**Supplementary Note: Paired substitutions in an antibody Fv against a recombinase family protein**

The target is a recombinase family protein from *Francisella noatunensis*; the sequence used may be one domain of it.

Target sequence: MSQRIGYIRVSSKNQNLDRQLEVMQKYNVEKLFQEKISARDTNREQLKELLKYTREKDVVYVESYSRLARSTADLLSLLDQFNKKGFGLCIR

Starting antibody Fv, heavy chain (HC) then light chain (LC), each numbered sequentially from its first residue: VH: QVQLVQSGAEVKKPGSSVKVSCKASGYSISDYELHWVRQAPGQGLEWIGWIDVDIGSTEYNEKFKGKATITADESTNTAYMELSSLRSEDTAVYYCARTDDFVNFAYWGQGTLVTVSS VL: DIQMTQSPSTLSASVGDRVTITCRSSQSNKFPRVEILREWYQQKPGKAPKLLIYKASNLYSGVPARFSGSGSGTEFTLTISSLQPDDFATYYCFQEDVLSITFGQGTKVEVK

Folding the sequences together gives this model.
Amino acid sequence: MSQRIGYIRVSSKNQNLDRQLEVMQKYNVEKLFQEKISARDTNREQLKELLKYTREKDVVYVESYSRLARSTADLLSLLDQFNKKGFGLCIR
Amino acid sequence: QVQLVQSGAEVKKPGSSVKVSCKASGYSISDYELHWVRQAPGQGLEWIGWIDVDIGSTEYNEKFKGKATITADESTNTAYMELSSLRSEDTAVYYCARTDDFVNFAYWGQGTLVTVSS
Amino acid sequence: DIQMTQSPSTLSASVGDRVTITCRSSQSNKFPRVEILREWYQQKPGKAPKLLIYKASNLYSGVPARFSGSGSGTEFTLTISSLQPDDFATYYCFQEDVLSITFGQGTKVEVK
């Protein structure tokens, strides 16, 4: 049984949380992981919790690749994990 | 209503730089990503890069890394794209375009013609 | 690297014709469970492009129902079921995947 999982990451300075929540509702997201970042974002606790929670055939919804990872190298590493674990990913 | 109004046409010499502005109204530029796209005369569309003002992130087409710089000023709700070391091949119309839910290029500026000639 | 090939480059057609434009990616999908975004744009001379189709097959608001999109894998299409005078324009496909953001080179649809 697949589940629709959302990941939201917004700055503490500028929140566009309401818009991202609206998109998550349009995707019928069932479980939501939210992070607020500061100017010195050094940790992704909710992303780590998402990775523990998510199971094979689940689909993760995120606004963009840049909200998911800070660099191309980090993004490709994360997507290797998604692929190995059978996670789906939708952006926008 | 969402509107993107770009700065006026520019004529530049090779080797100089240009900074094109894109003033947004009807929304805050930190709420949606903004792309820059160019189109040389008689040619197709070419993606330059985008900015996510909320998280302070930019991405560039590899062709434009080191050539284009995309920035934004939240206090004036305005994005900018600067091109350096201009050549005649950089003659084009430059567009800014905003995302919407599910889509990359929902709202477009009117375009800015940059002409590079000696 | 990834290239988008749009065919045909130029298409001569008459009002009422069914028109199909195809876009192909040069690379297969390395992450089959990761969505690849695909969009179609219309552009008329002297004007900014206009969005027609998003997420491969969804009609954008205000776009006539004669436009449709389909496709998966490395190929996707735009179809105009019955060409109207307003549809003579240049059309661009667009793809976003994890590695690249790319427009096709364009298809000019002109009067036969």
């Amino acid at each position: 049984m697949s589940q629709r999982i959302g990941y939201i990451r917004v700055s503490s300075k500028n929140q566009n949380l309401d818009r991202q929540l609206e998109v998550m509702q349009k995707y019928n997201v069932e479980k939501l992981f939210q992070e607020k970042i500061s100017a010195r974002d050094t940790n992704r606790e909710q992303l780590k919790e998402l990775l523990k929670y998510t199971r094979e055939k689940d689909v993760v919804y995120v606004e963009s690749y840049s909200r998911l990872a800070r660099s191309t190298a980090d993004l490709l590493s994360l997507l290797d994990q998604f692929n190995k674990k059978g996670f789906g990913l939708c952006i926008r | 209503q969402v509107q993107l109004v770009q700065s006026g046409a520019e004529v530049k010499k090779p080797g100089s730089s240009v900074k094109v502005s894109c003033k947004a109204s009807g929304y805050s530029i930190s709420d949606y990503e903004l792309h820059w796209v160019r189109q040389a005369p008689g040619q197709g569309l070419e993606w330059i890069g985008w900015i996510d003002v909320d998280i302070g992130s930019t991405e560039y087409n590899e062709k434009f890394k080191g050539k284009a710089t995309i920035t934004a000023d939240e206090s004036t709700n305005t994005a900018y794209m600067e091109l350096s070391s201009l050549r005649s091949e950089d003659t084009a119309v430059y567009y800014c375009a905003r995302t919407d839910d599910f889509v990359n290029f929902a709202y477009w500026g009117q375009g800015t013609l940059v002409t590079v000639s000696s | 690297d990834i290239q988008m090939t749009q065919s045909p480059s130029t298409l001569s057609a008459s009002v009422g014709d069914r028109v199909t434009i195809t876009c192909r990616s040069s690379q297969s999908n390395k992450f089959p469970r990761v969505e690849i975004l695909r969009e179609w744009y219309q552009q008329k001379p002297g004007k900014a492009p206009k969005l027609l189709i998003y997420k491969a097959s969804n009609l954008y608001s205000g776009v006539p129902a004669r436009f449709s999109g389909s496709g998966s894998g490395t190929e996707f299409t735009l179809t105009i079921s019955s060409l109207q005078p307003d549809d003579f324009a240049t059309y661009y496909c667009f793809q976003e995947d994890v590695l690249s953001i790319t427009f096709g080179q364009g298809t000019k649809v002109e009067v036969k």

All structures and all changes in binding described here are computed predictions, and none has been confirmed by measurement.

Design 1. The template is the starting antibody. Two substitutions are made together: HC Asp54 to Pro, in CDR-H2, and LC Val34 to Ala, in CDR-L1. In the template, HC Asp54 hydrogen-bonds to target Ser11, packs against target Asn16 and Arg67, and forms a salt bridge with Arg67. LC Val34 packs on target Leu89. The pair is predicted to disfavor complex formation strongly, and the template is retained. The model gives no reliable placement for either new residue, so contacts cannot be compared. One plausible factor is the rigid ring of Pro, which restricts the backbone of the CDR-H2 loop.

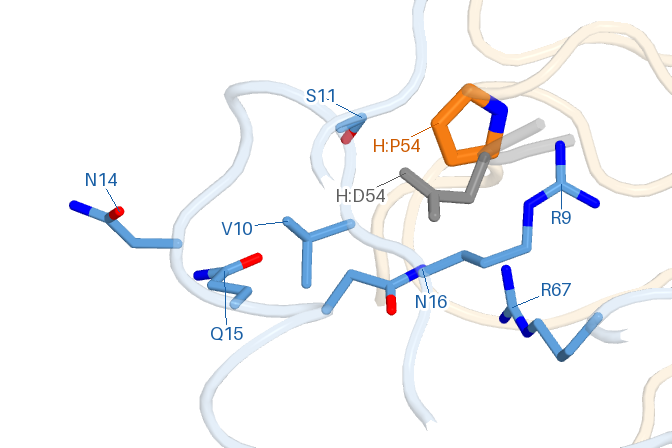
Close-up of HC Asp54 to Pro, with the old side chain in gray, the new one in orange and target residues, including Ser11, Asn16 and Arg67, in blue. These views use one predicted model apiece and draw its polar contacts as dashes; the text counts only contacts that most of the models share.

Design 2. HC Ser30 to Ala, in CDR-H1, is combined with HC Asp54 to Tyr. In the template, the backbone of HC Ser30 hydrogen-bonds to target Asn16, while HC Asp54 makes the contacts with target Ser11, Asn16 and Arg67 described above. If both substitutions go ahead, the template is predicted to remain much the better binder of the target, so it is kept. Neither new residue is positioned with confidence. Ala still has a backbone that could reach Asn16, and the available contacts do not explain the size of the loss.

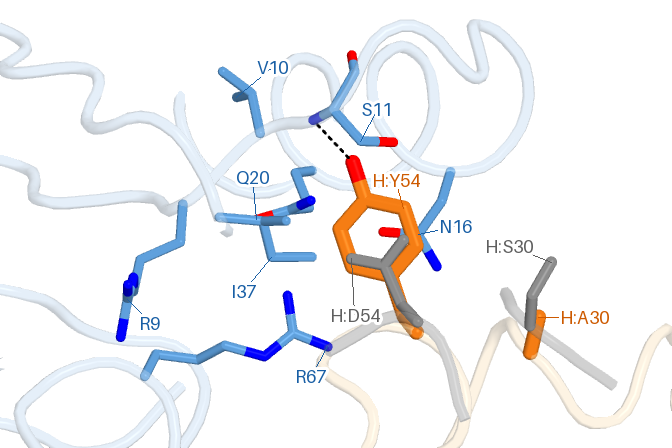
Close-up of HC Asp54 to Tyr and HC Ser30 to Ala, with target residues including Ser11, Asn16 and Arg67.

Design 3. HC Asp54 to Phe is combined with LC Glu35 to Asn, in CDR-L1. LC Glu35 pairs backbone to backbone with target Leu89, packs on target Cys90, and hydrogen-bonds through its side chain to the backbone of target Ile91. HC Asp54 has the contacts already given. Mutant: HC Asp54 to Phe with LC Glu35 to Asn; predicted classification: affinity-enhancing. This design becomes the template. HC Phe54 now packs across target Arg9, Val10, Ser11, Gln15, Asn16, Ile37 and Arg67, whereas LC Asn35 keeps every contact of the Glu it replaces. The likely reason is that a large aromatic ring covers more of this surface than Asp can, although the two substitutions are not tested separately.

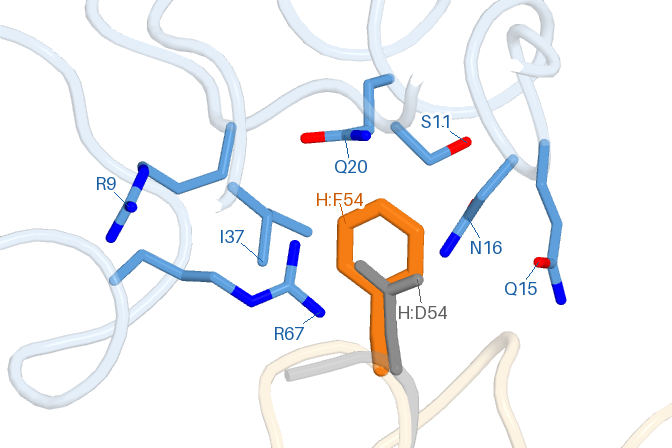
Close-up of HC Asp54 to Phe, with target residues including Arg9, Ser11, Gln15, Asn16, Ile37 and Arg67.

Design 4. HC Phe54 to Tyr is combined with LC Asn35 to Tyr. In the template, HC Phe54 makes the broad packing just described, and LC Asn35 bonds to target Leu89 and Ile91 while packing on Cys90. The pair is predicted to disfavor complex formation strongly, and the template stands. HC Tyr54 still packs on target Val10, Ser11, Asn16 and Ile37 and gains hydrogen bonds to Ser11, but it no longer packs on Arg9, Gln15 or Arg67. LC Tyr35 keeps its contacts with Leu89 and Cys90 and loses the bond to the backbone of Ile91. The added hydroxyl may make position 54 less suited to this packing surface, but LC Tyr35 could equally be responsible.

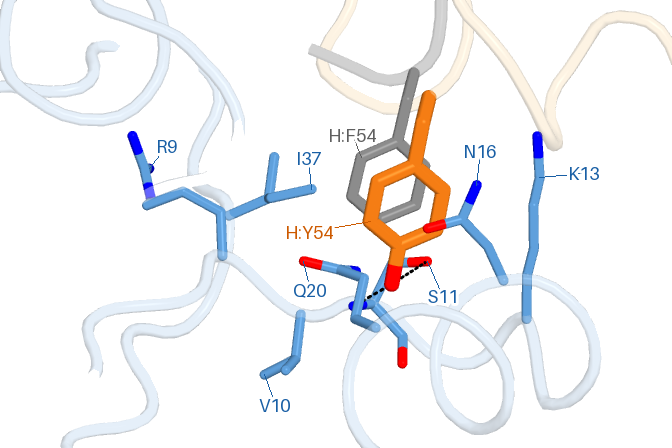
Close-up of HC Phe54 to Tyr, with target residues including Arg9, Val10, Ser11, Asn16 and Ile37.

Design 5. HC Phe54 to Gly is combined with HC Asp101 to Ile, in CDR-H3. HC Phe54 packs on the surface between target Arg9 and Arg67. HC Asp101 forms salt bridges with target Arg19 and Lys26 and packs on Val23. If both substitutions go ahead, the template is predicted to be by far the better binder of the target, and it is kept. HC Gly54 makes only slight contact with target Ser11 and Gln15, and HC Ile101 packs on target Glu22 instead of pairing with the two basic residues. The loss probably reflects a missing aromatic side chain, a missing negative charge, or both.

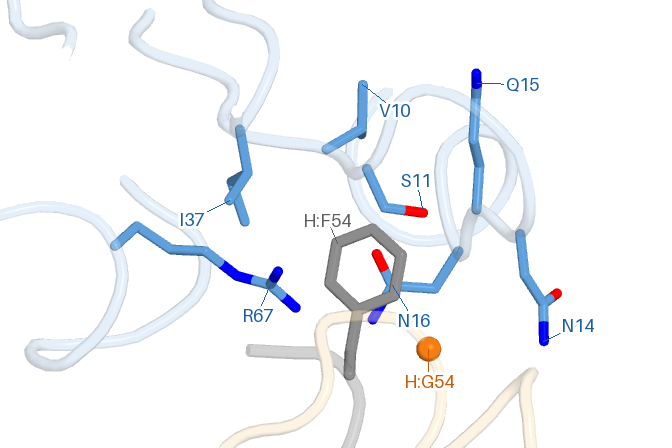
Close-up of HC Phe54 to Gly, with target residues including Ser11, Gln15, Asn16, Ile37 and Arg67.

Design 6. HC Glu33 to Gln, in CDR-H1, is combined with HC Phe54 to Arg. HC Glu33 hydrogen-bonds to target Ser64 and Ser66 and forms a salt bridge with target Arg92; HC Phe54 has its usual broad packing. Mutant: HC Glu33 to Gln with HC Phe54 to Arg; predicted classification: strongly affinity-reducing. The template does not change. The modelled complex is too uncertain to show new contacts. Charge offers a reasonable inference: Gln cannot form the salt bridge with Arg92, and Arg54 would bring a positive charge close to target Arg9 and Arg67.

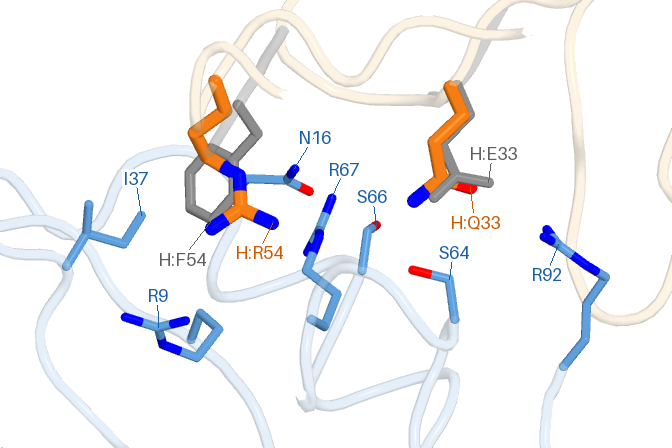
Close-up of HC Phe54 to Arg and HC Glu33 to Gln, laid onto the earlier design's pose, with target residues including Arg9, Ser64, Ser66, Arg67 and Arg92.

Design 7. HC Phe54 to Val is combined with HC Val103 to Phe, in CDR-H3. HC Phe54 packs on the same broad target surface, while HC Val103 makes only marginal contact with target Arg92. The pair is predicted to disfavor complex formation by a large margin, and the template carries on. No dependable contacts are available for either new residue. Val is nonpolar like Phe but much smaller, so it probably covers less of the surface around position 54; the effect of the bulkier Phe103 cannot be separated from this.

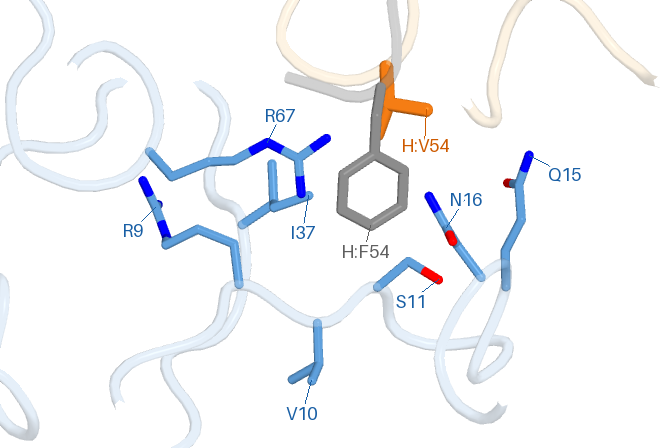
Close-up of HC Phe54 to Val, laid onto the earlier design's pose, with target residues including Arg9, Val10, Ser11, Asn16, Ile37 and Arg67.

Design 8. Both substitutions are in the light chain: LC Pro32 to Met, in CDR-L1, and LC Glu96 to Ile, in CDR-L3. LC Pro32 lies at the edge of contact with target Asn83, and LC Glu96 only lightly meets target Tyr65 and Arg92. If both go ahead, the template is predicted to be much the better binder of the target, and it is retained. The placement of the new side chains is not trustworthy. Replacing Glu96 removes a negative charge near the basic Arg92, which may contribute, but the slight contacts in the template do not account for so large a loss.

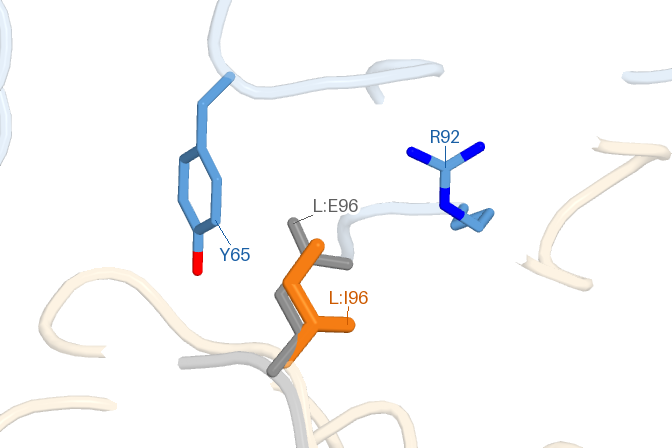
Close-up of LC Glu96 to Ile, laid onto the earlier design's pose, with target residues Tyr65 and Arg92.

Design 9. HC Asp52 to Gly, in CDR-H2, is combined with LC Arg33 to Leu, in CDR-L1. HC Asp52 hydrogen-bonds to target Ser66 and forms a salt bridge with target Arg67. LC Arg33 hydrogen-bonds to target Asn83, including its backbone, packs on Gly86 and Phe87, and pairs backbone to backbone with Leu89. Mutant: HC Asp52 to Gly with LC Arg33 to Leu; predicted classification: strongly affinity-reducing. The template remains in place. The model does not resolve the new contacts. The probable cause is the loss of polar side chains on both chains, since neither Gly nor Leu has a side chain able to replace those bonds.

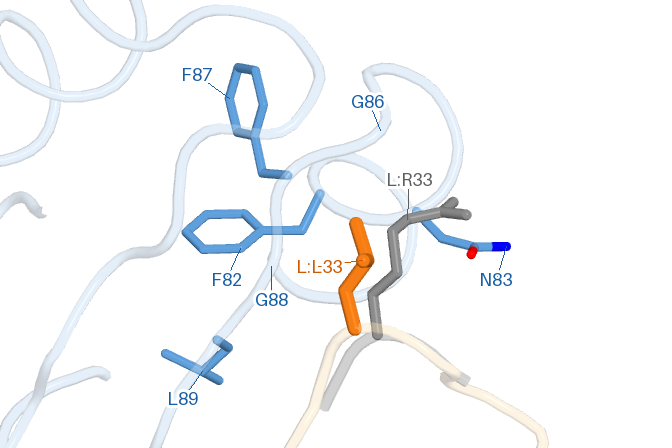
Close-up of LC Arg33 to Leu, laid onto the earlier design's pose, with target residues including Asn83, Gly86, Phe87 and Leu89.

Design 10. HC Asp31 to Glu, in CDR-H1, is combined with LC Pro32 to Gly. The backbone of HC Asp31 hydrogen-bonds to target Arg19, and LC Pro32 touches target Asn83 only slightly. The pair is predicted to disfavor complex formation strongly, so the template is unchanged. Neither replacement has a well-defined position. Glu keeps the charge of Asp and is only one carbon longer, Gly makes the light-chain loop more flexible, and the contacts do not show which change matters.

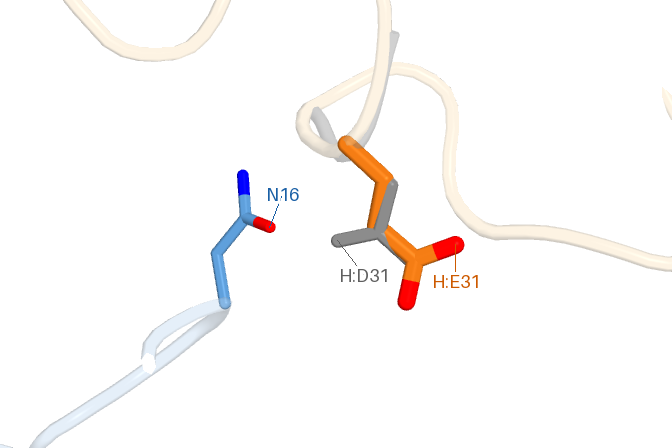
Close-up of HC Asp31 to Glu, laid onto the earlier design's pose, with target residue Asn16.

Design 11. HC Phe54 to Ser is combined with LC Asn35 to Ile. As before, HC Phe54 packs from target Arg9 to Arg67, and LC Asn35 bonds to Leu89 and to the backbone of Ile91. If both substitutions go ahead, the template is predicted to be far the better binder of the target, and it is kept. HC Ser54 makes a single hydrogen bond to target Arg67 in place of the wide packing. LC Ile35 retains its backbone pairing with Leu89 and its packing on Cys90 but loses the bond to Ile91. Small, polar Ser is probably a poor substitute for an aromatic ring here, though Ile35 may share the blame.

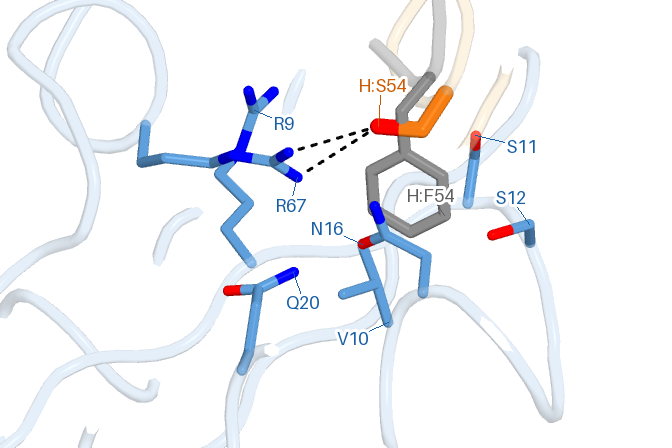
Close-up of HC Phe54 to Ser, with target residues including Arg9, Val10, Ser11, Asn16 and Arg67.

Design 12. HC Tyr32 to Phe, in CDR-H1, is combined with HC Thr99 to Val, in CDR-H3. HC Tyr32 packs on target Arg19, and HC Thr99 makes marginal contact with target Arg92. Mutant: HC Tyr32 to Phe with HC Thr99 to Val; predicted classification: affinity-enhancing. This design becomes the template. HC Phe32 keeps the packing on Arg19, and HC Val99 now packs on Arg92. Elsewhere, HC Asp31 gains packing on target Asn16, while HC Phe102 loses its packing on Arg92. The fuller contact of Val99 may help, but the benefit cannot be assigned to either substitution alone.

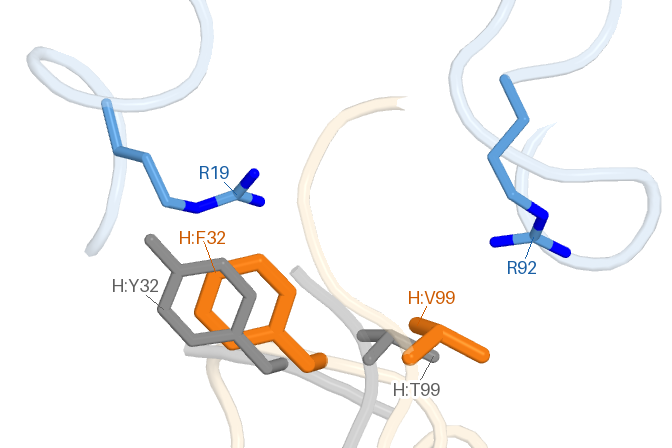
Close-up of HC Tyr32 to Phe and HC Thr99 to Val, with target residues Arg19 and Arg92.

Design 13. HC Ser30 to Thr is combined with LC Asp97 to Tyr, in CDR-L3. HC Ser30 lightly touches target Asn16 and Arg67, and LC Asp97 lightly touches target Tyr65. The pair is predicted to favor complex formation, and this design becomes the template. The backbone of HC Thr30 now hydrogen-bonds to Asn16, whereas LC Tyr97 still makes only slight contact with Tyr65. Nearby, LC Leu99 gains packing on target Thr72, and LC Val98 loses packing on Tyr65 and Leu75. With gains and losses side by side, the contacts give no clear reason for the improvement.

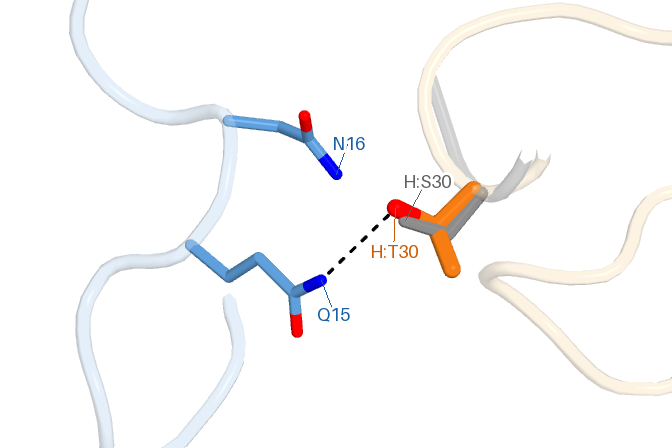
Close-up of HC Ser30 to Thr, with target residues Gln15 and Asn16.

Design 14. HC Asn104 to His, in CDR-H3, is combined with LC Tyr97 to Val. HC Asn104 hydrogen-bonds to target Arg92 and packs on it; LC Tyr97 has its slight contact with target Tyr65. If both substitutions go ahead, the template is predicted to be the better binder of the target, and it stays. HC His104 still packs on Arg92 but loses the hydrogen bond, and LC Val97 touches Tyr65 as lightly as Tyr did. HC Glu33 also loses its bond to target Ser66, despite a few new contacts elsewhere. The lost polar contact with Arg92 is a likely contributor.

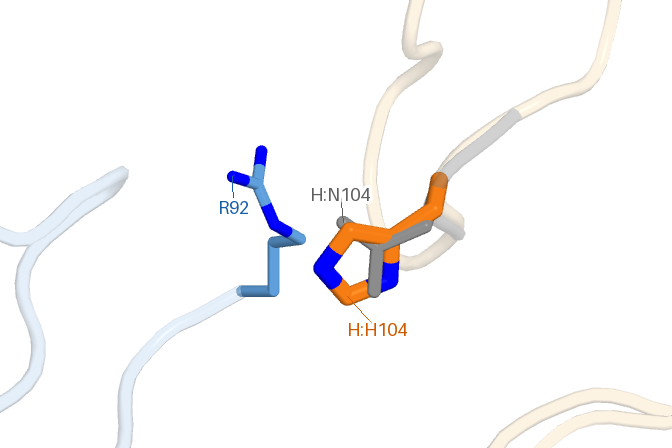
Close-up of HC Asn104 to His, with target residue Arg92.

Design 15. HC Asp52 to Gly is combined with LC Phe31 to Trp, in CDR-L1. HC Asp52 hydrogen-bonds to and packs on target Ser66 and forms a salt bridge with Arg67. LC Phe31 packs on target Leu76, Leu79 and Asp80. Mutant: HC Asp52 to Gly with LC Phe31 to Trp; predicted classification: affinity-reducing. The template is kept. HC Gly52 barely reaches Ser66, and HC Phe54 loses its packing on target Arg9, Val10 and Ser11. LC Trp31 still packs on Leu76 and Leu79, and it gains packing on Asn83 and a hydrogen bond to Asp80. The lost negative charge opposite Arg67 is the likelier problem, though Trp31 is not cleared.

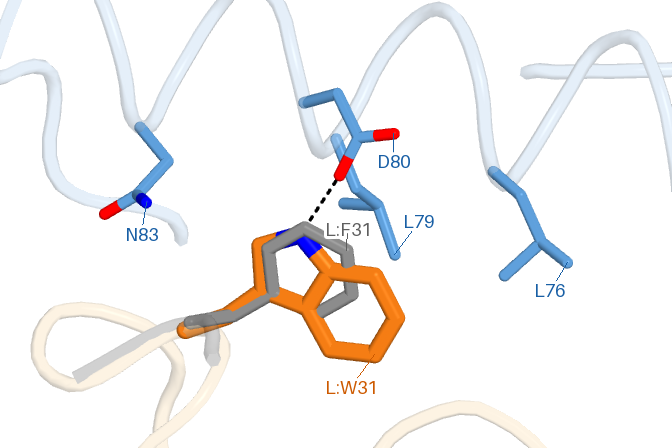
Close-up of LC Phe31 to Trp, with target residues Leu76, Leu79, Asp80 and Asn83.

The overall best is Design 13, predicted to bind far better than the starting antibody. It carries HC Ser30 to Thr, Tyr32 to Phe, Asp54 to Phe and Thr99 to Val, and LC Glu35 to Asn and Asp97 to Tyr.

Final antibody Fv, HC then LC: VH: QVQLVQSGAEVKKPGSSVKVSCKASGYSITDFELHWVRQAPGQGLEWIGWIDVFIGSTEYNEKFKGKATITADESTNTAYMELSSLRSEDTAVYYCARVDDFVNFAYWGQGTLVTVSS VL: DIQMTQSPSTLSASVGDRVTITCRSSQSNKFPRVNILREWYQQKPGKAPKLLIYKASNLYSGVPARFSGSGSGTEFTLTISSLQPDDFATYYCFQEYVLSITFGQGTKVEVK

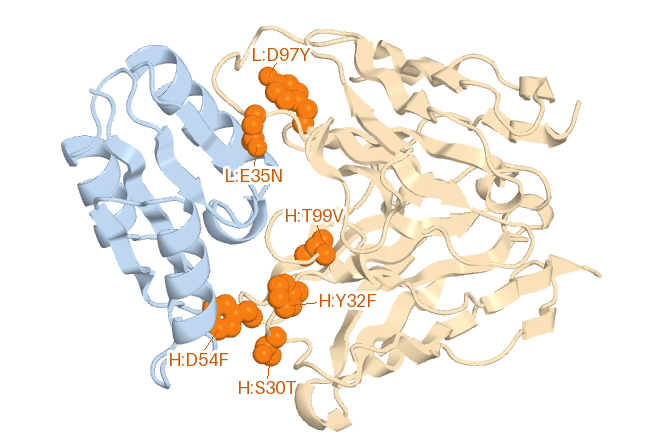
The whole final complex, with the target in pale blue, the binder in pale orange and the side chains that differ from the start as orange spheres.

What this target wants from a binder, as far as the predictions go, is an aromatic anchor surrounded by well-placed acidic and polar groups. The anchor is HC position 54, facing target Arg9 to Asn16, Ile37 and Arg67. The predictions favor Phe there; Pro, Gly, Ser, Val, Arg and even Tyr all appear in weaker designs, though always beside a second substitution.

Around it, the target's basic residues favor acidic partners: HC Asp52 for Arg67, HC Glu33 and LC Glu96 for Arg92, and HC Asp101 for Arg19. Every design that neutralizes one of these is predicted to be weaker, and Asp52 to Gly is so with two different partners. HC Asn104 appears useful for its polar contact with Arg92. At HC 32 and 99, Phe and Val are favored as a pair, as are HC Thr30 and LC Tyr97.

On the light chain, LC Arg33 reaches Asn83 and Phe87, and LC 35 seems to need a side chain that can bond to the backbone of Ile91. Asn serves there, while Tyr and Ile lose that bond. LC Phe31 packs well on Leu76 and Leu79, and the larger Trp shows no clear advantage. LC Pro32 is best left alone, although its role is unexplained. The main things to avoid are small or positively charged residues at HC 54 and the loss of negative charge opposite the target's arginines.